The target was a DUF1257 domain-containing protein from Brachyspira.

Target sequence: MSCLVKTTTPFISQEILLEALEKCGYNYEIKNDKIYIPSLHKYRNTYFKFVNGKYILNYDSYNTEISYFLTKVEKSYNNVYEIKLKEEAERLERERLAYIESQKKAIMEKAKAKGYRVMETKKDNKIQLTLVREVR

Starting nanobody, numbered sequentially along the chain: EVQLVESGGGVVQPGGSLRLSCVASRIIVSLRSMAWYRQTPGNQRDWLATITSKGRIYYADSVKGRFTVSRDNAKNTVYLQMNSLRPEDTALYYCRDLRSNYWGQGTLVTVSS

In silico complex, binder last:
């Protein structure tokens, strides 16, 4: 007689888990805070549920595909995590550069409002803003 | 109901190319994770490639470098460009919405001399 088995997984982010499933070619359905894996419904439904900060996989004890499934998804989860880390680092760099540019523009606008002419020079890969007060 | 209609299959010589299309109704393909599979008689459907709703693309090792997935959001269509085709690529090809349990009807690709 088969029984329900619950296995703790290292998966903590829904976003990363769902993309890992997609990367592996598994379809899924989300209902009532459960993530069902229809291709793995054998004798009973197979699904993830978030419990105490991590996903727990629920499946039938007679389902022999679970070990291969979890191994494959964990590899993909780690790969997706690394991709998202790289994307976040790139996004933060773009924001840093945009902030620098906005500060440069603010300095130039304030200087012009006070009667300064702003001169930008480039030397040794450095940018210098020089304020020159215009006199008659 | 969601409908997925594959087309573009046919007979091609080894080394040839084909472009498969998957036209969807009642879903918006750019908001879904769509995948291509293929199946030979007596075997399970093999996953080939996924294009996620965010536009990220993943390939199975067996087709990486030869097959390319793309989509045209205006036509609500996903494509599979297949290059350098081999006899072992002979199969019935399917598209699928990975956030649901929907399959297309399939389109047959035959690679033979």
């Amino acid at each position: 007689m088969s029984c329900l088995v619950k296995t703790t997984t290292p998966f903590i982010s829904q976003e990363i888990l769902l993309e890992a499933l997609e990367k592996c070619g598994y379809n899924y359905e989300i209902k009532n805070d459960k993530i069902y894996i229809p291709s793995l419904h054998k004798y009973r439904n197979t699904y993830f549920k978030f419990v105490n900060g991590k996903y727990i996989l629920n499946y039938d004890s007679y389902n022999t595909e679970i070990s291969y499934f979890l191994t494959k998804v964990e590899k993909s989860y780690n790969n997706v995590y690394e991709i998202k880390l790289k994307e976040e680092a790139e996004r933060l760099e773009r924001e840093r550069l945009a902030y620098i540019e906005s500060q440069k523009k603010a300095i130039m606008e304030k200087a012009k409002a006070k009667g300064y002419r702003v001169m930008e020079t480039k030397k040794d890969n450095k940018i210098q803003l020089t304020l020159v007060r215009e006199v008659r | 109901e969601v409908q997925l209609v594959e087309s573009g299959g046919g007979v091609v010589q080894p080394g040839g190319s084909l472009r498969l299309s998957c036209v969807a109704s009642r879903i918006i393909v750019s908001l879904r994770s769509m995948a291509w599979y293929r199946q030979t008689p007596g075997n399970q459907r093999d996953w080939l490639a996924t294009i996620t709703s965010k536009g990220r693309i993943y390939y199975a090792d067996s087709v990486k470098g030869r097959f390319t997935v793309s989509r045209d959001n205006a036509k609500n269509t996903v494509y599979l460009q297949m290059n350098s085709l081999r006899p072992e690529d002979t199969a019935l090809y399917y598209c699928r919405d990975l956030r649901s349990n929907y399959w297309g009807q399939g389109t047959l690709v035959t690679v033979s001399s």

All structures and changes in binding described here were computed, and none was measured.

## Round 1

Once histidine was put in place of Tyr58 and serine in place of Asn101, the predicted interaction was severely undermined. The binder's Tyr58, in CDR2, had hydrogen-bonded to target Glu19 and lain against Glu19 and Lys23, while Asn101, in CDR3, had hydrogen-bonded to target Asn27. Shorter side chains may have missed these partners, but no reliable pose emerged and neither substitution could be singled out.

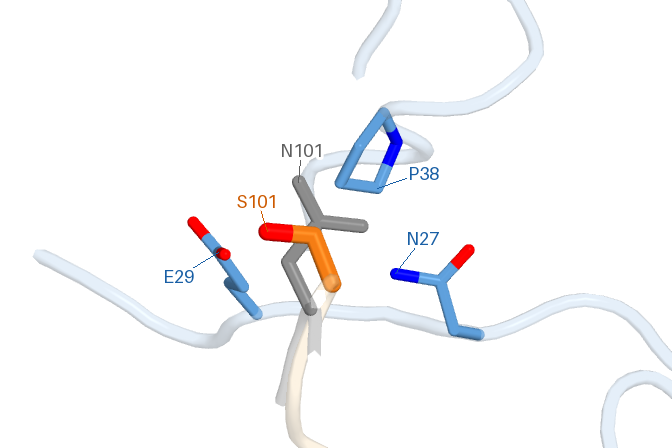
Serine (orange) in place of Asn101 (gray), overlaid on the earlier pose, with target Asn27, Glu29 and Pro38 (blue). Each close-up shows one of several predicted models, with close polar atoms joined by dashes; the text goes by what most predictions agree on, which may be fewer bonds.

## Round 2

Bearing threonine in place of Arg56, the binder was predicted to bind far less strongly and could not be placed with confidence. This CDR2 arginine had formed salt bridges with target Glu19 and Glu87 and rested on Ile83, despite the like charge of nearby Lys84. Threonine, short and neutral, presumably could not bridge the two acids.

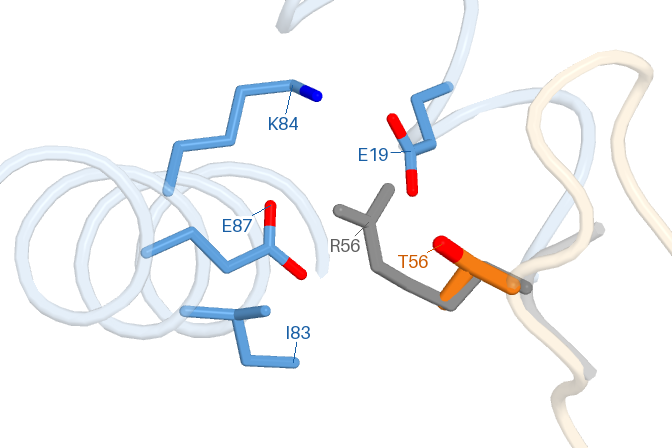
Threonine in place of Arg56, with target Glu19, Ile83, Lys84 and Glu87.

## Round 3

Phenylalanine in place of Tyr58, with glycine in place of Leu98, gave what was probably a much worse binder, according to the prediction. The first removed the hydroxyl that bonded to target Glu19. The second removed a CDR3 side chain lying against target Glu22 and Asn27, and may have loosened its backbone hydrogen bond with Tyr28. The pose was too uncertain to show which mattered more.

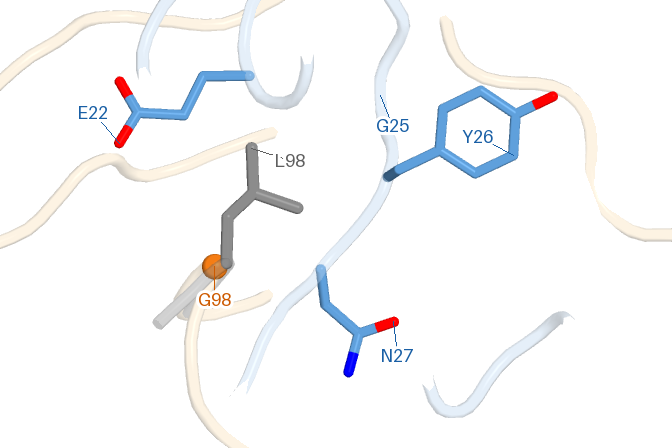
Glycine in place of Leu98, overlaid on the earlier pose, with target Glu22, Gly25, Tyr26 and Asn27.

## Round 4

Once glycine was put in place of Thr50, the modelled interaction was greatly weakened, and no dependable pose remained. This CDR2 threonine had nestled against target Glu22 and hydrogen-bonded to its backbone. Glycine has no side chain for either role, which likely explained the loss.

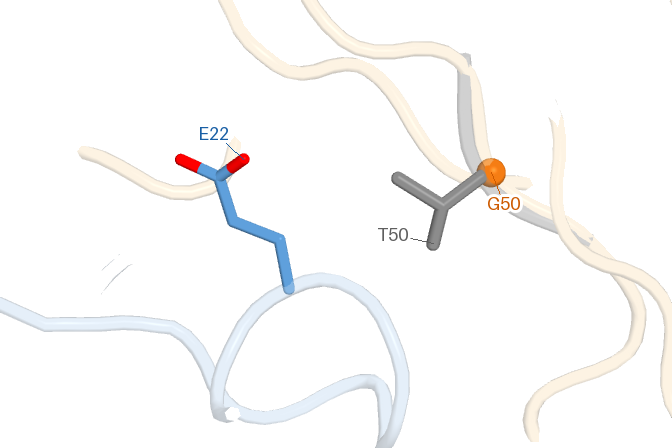
Glycine in place of Thr50, overlaid on the earlier pose, with target Glu22.

## Round 5

Bearing alanine in place of Lys54 and threonine in place of Ser100, the binder was predicted to bind more strongly, and it became the incumbent. In CDR2, Lys54 had paired with target Glu15 but sat near Lys84; alanine made no lasting contact. In CDR3, Thr100 kept the backbone hydrogen bond to target Asn27. Relief of charge repulsion may have outweighed the lost salt bridge, although the substitutions were not tested separately.

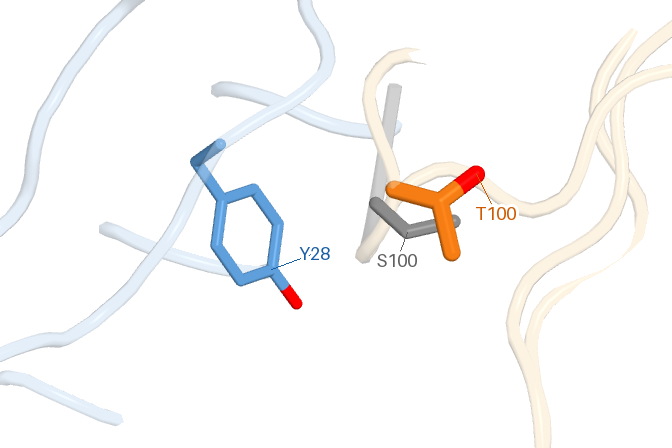
Threonine in place of Ser100, with target Tyr28.

## Round 6

Leucine in place of both Tyr58 and Thr100 was predicted to make a far poorer binder, with no trustworthy pose. Leu58 lacked the ring and hydroxyl that had met target Lys23 and Glu19. Because Thr100 had bonded to target Asn27 through its backbone, position 58 was the likelier cause, though this remained unproven.

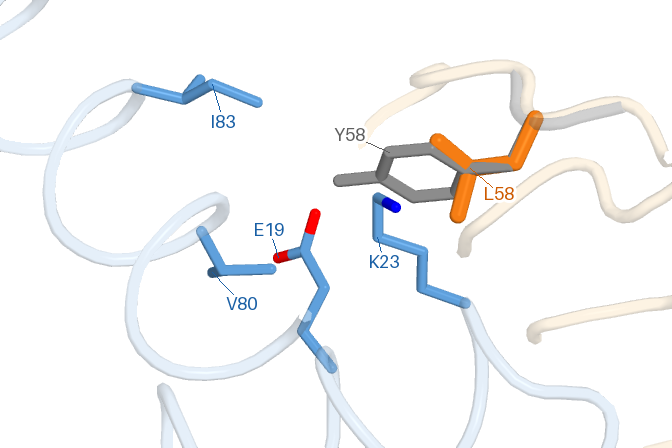
Leucine in place of Tyr58, overlaid on the earlier pose, with target Glu19, Lys23, Val80 and Ile83.

## Round 7

Once leucine was put in place of Arg96, the predicted interaction was strengthened, and the substitution was carried forward. The CDR3 arginine had both touched and hydrogen-bonded to target Asn27; leucine kept only the packing. That bond was evidently dispensable, perhaps because a compact, neutral side chain costs less to bury than a flexible, charged one.

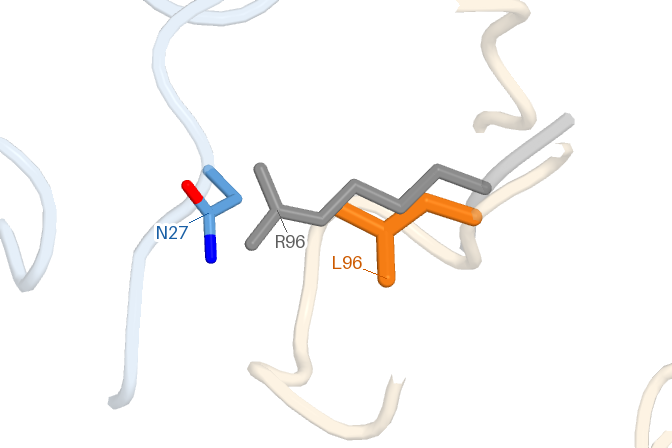
Leucine in place of Arg96, with target Asn27.

## Round 8

Bearing serine in place of both Thr100 and Asn101, the binder was expected to bind less strongly than the incumbent. Ser100 preserved the backbone bond to target Asn27. Asn101 had bonded to Asn27 and leaned on target Pro38, whereas Ser101 bonded to Glu29 instead. This may have been a poor exchange, although the loss of the Thr100 methyl group could also have contributed.

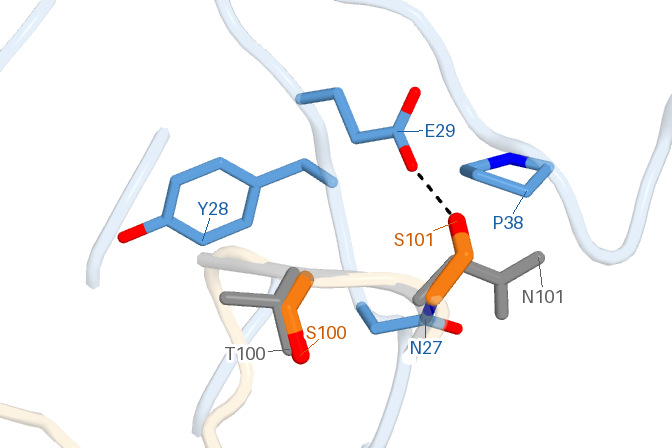
Serine in place of Thr100 and Asn101, with target Asn27, Tyr28, Glu29 and Pro38.

## Round 9

Glycine in place of Ser33, with leucine in place of Arg56, yielded a much worse binder in the prediction. In CDR1, Ser33 had hydrogen-bonded to target Glu22, which glycine only grazed, though the binder's Thr52 and Ser53 now engaged that acid. Leu56 lost both salt bridges and merely brushed target Glu19 and Ile83, and Tyr58 lost its bond to Glu19. As in round 2, removing the arginine was a plausible cause.

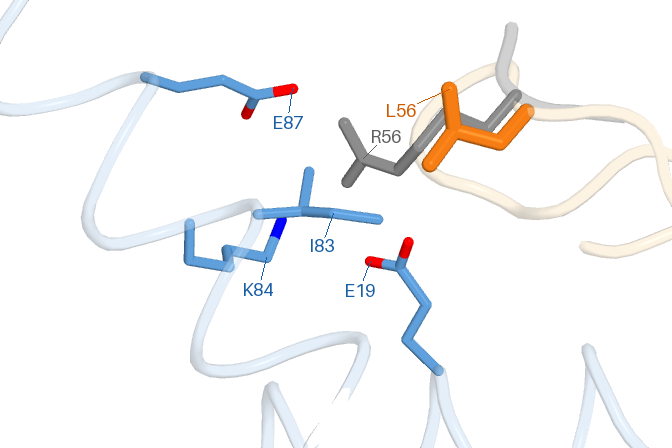
Leucine in place of Arg56, with target Glu19, Ile83, Lys84 and Glu87.

## Round 10

Once histidine was put in place of Ser33 and phenylalanine in place of Leu98, the computed interaction was badly undermined. Both original residues had lain against target Glu22, so bulkier rings may have crowded that site. Without a credible pose, this could not be checked.

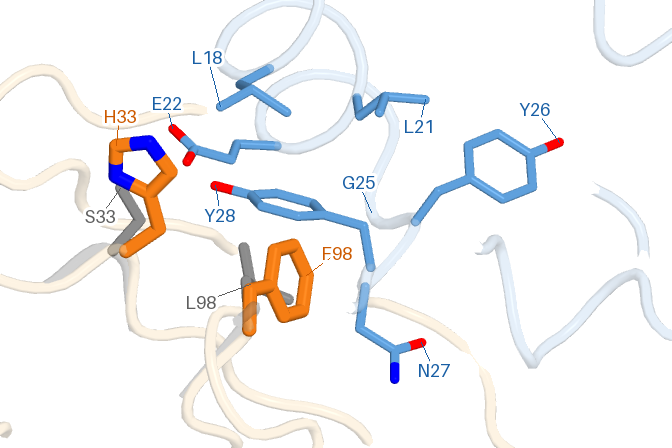
Histidine in place of Ser33 and phenylalanine in place of Leu98, overlaid on the earlier pose, with target Leu18, Leu21, Glu22 and Gly25 through Tyr28.

## Round 11

Bearing only histidine in place of Tyr58, the binder was predicted to bind far less strongly. It adopted a different pose, in which His58 hydrogen-bonded to and lay against target Asn27 and Tyr28, rather than Glu19 and Lys23. The smaller ring apparently could not sustain the original arrangement.

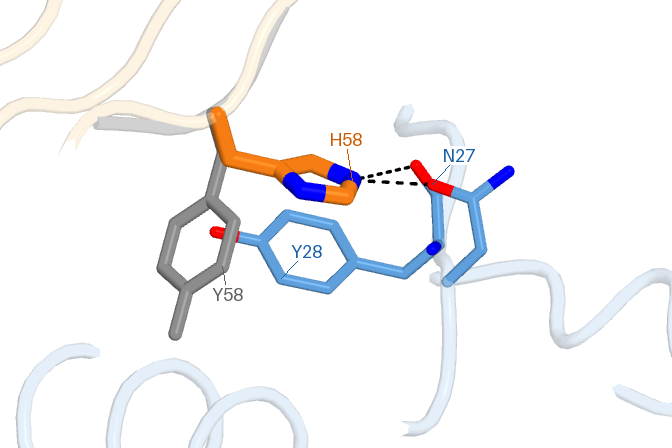
Histidine in place of Tyr58, with the earlier binder overlaid on the new pose, and target Asn27 and Tyr28.

## Round 12

Phenylalanine alone in place of Tyr58 was predicted to give a much weaker binder. The ring still rested on target Lys23, but the hydrogen bond to Glu19 was gone, and new packing of the binder's Arg56 on Glu19 did not compensate. As only the hydroxyl differed, a polar partner for Glu19 appeared important here.

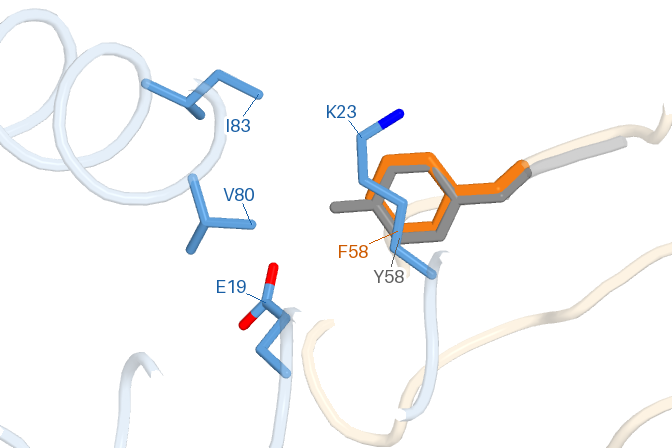
Phenylalanine in place of Tyr58, with target Glu19, Lys23, Val80 and Ile83.

## Round 13

Once arginine was put in place of Leu98 and leucine in place of Arg99, the predicted interaction was sharply weakened and the pose changed. Arg98 formed a salt bridge with target Glu22 and touched Leu18, while Leu99 scarcely reached Glu15. Both CDR3 positions had previously engaged target Tyr28, and the new ion pair seemingly did not replace that attachment.

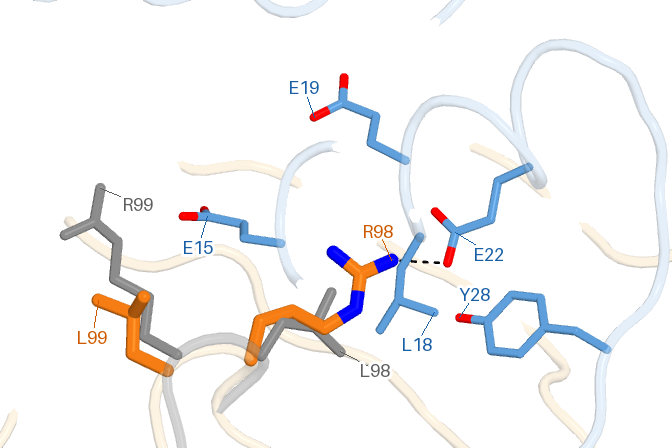
Arginine in place of Leu98 and leucine in place of Arg99, with the earlier binder overlaid on the new pose, and target Glu15, Leu18, Glu19, Glu22 and Tyr28.

## Round 14

Bearing aspartate in place of Ile28 and glycine in place of Ser33, both in CDR1, the binder was predicted to bind more strongly, and it became the incumbent. Position 28 made no persistent contact before or after. Gly33 gave up the hydrogen bond to target Glu22, but the binder's Thr52 and Ser53 engaged that acid, and Thr52 took over from Tyr58 in bonding to Glu19. Glycine may have let CDR2 settle closer, as in round 9 but with Arg56 intact; a contribution from Asp28 could not be excluded.

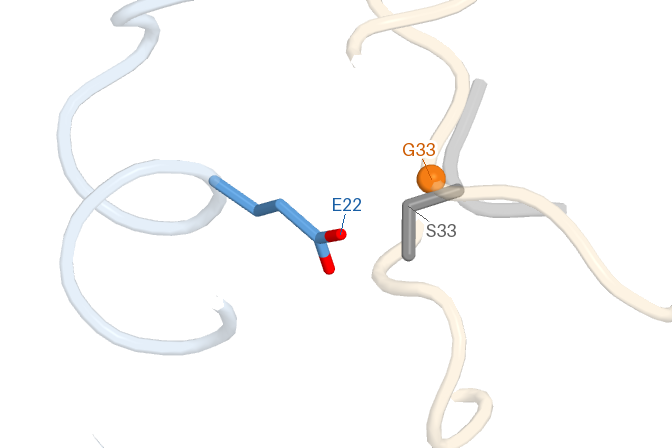
Glycine in place of Ser33, with target Glu22.

## Round 15

Glycine in place of Arg99 produced a far worse binder in the prediction. The arginine had lain against target Tyr28, whereas glycine hardly touched Tyr28 or Glu29. The binder also lost hydrogen bonds from Thr52 to target Glu19 and from Thr100 to Asn27, suggesting that the long side chain had steadied the wider interface.

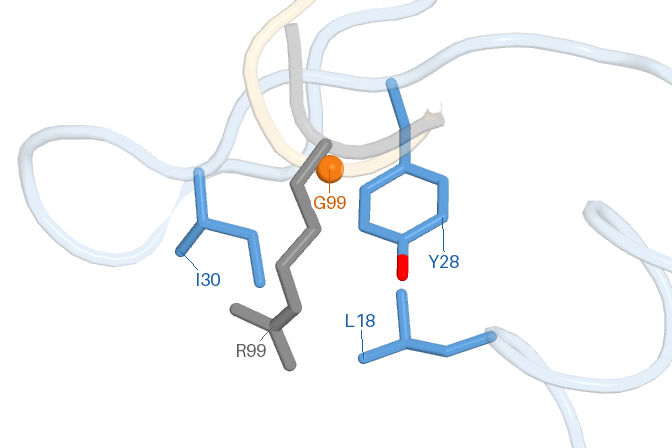
Glycine in place of Arg99, with target Leu18, Tyr28 and Ile30.

## Final design and target preferences

The best design was that of round 14, carrying Asp28, Gly33, Ala54, Leu96 and Thr100. It had a confidently modelled interface and was predicted to bind far better than the starting nanobody.

Final sequence: EVQLVESGGGVVQPGGSLRLSCVASRIDVSLRGMAWYRQTPGNQRDWLATITSAGRIYYADSVKGRFTVSRDNAKNTVYLQMNSLRPEDTALYYCLDLRTNYWGQGTLVTVSS

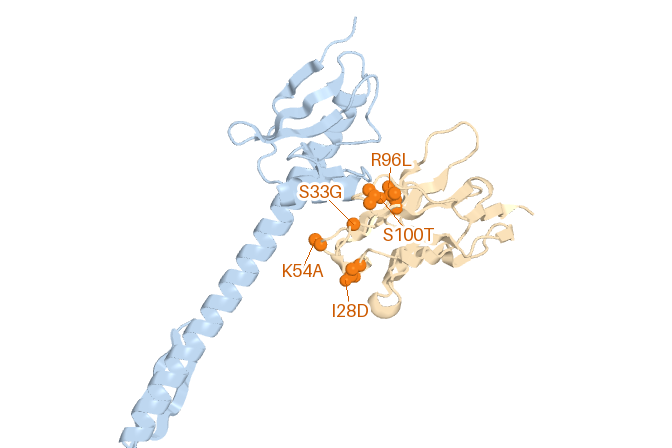
The final complex, with the target pale blue, the binder pale orange and side chains differing from the start as orange spheres.

Along the target helix bearing Glu19, Glu22 and Lys23, the predictions favored a polar CDR2. Arg56 bridged Glu19 and Glu87, and small hydroxyl residues at 50, 52 and 53 supplied hydrogen bonds to Glu19 and Glu22. Tyrosine was preferred at 58, against Lys23, although Thr52 ultimately provided the bond to Glu19.

At the adjoining target loop, they favored Leu96 and Leu98 against Asn27, the long Arg99 against Tyr28, and hydrogen bonds from the Leu98 and Thr100 backbones and from Asn101. Framework Tyr37 and Trp47, never varied, met target Gly25.

The predictions disfavored shortening or neutralizing the binder's Arg56, replacing Tyr58, and reducing Thr50 or Arg99 to glycine. Paired substitutions suggested, less firmly, keeping leucine at 98 and avoiding bulk at 33 and a positive charge at 54.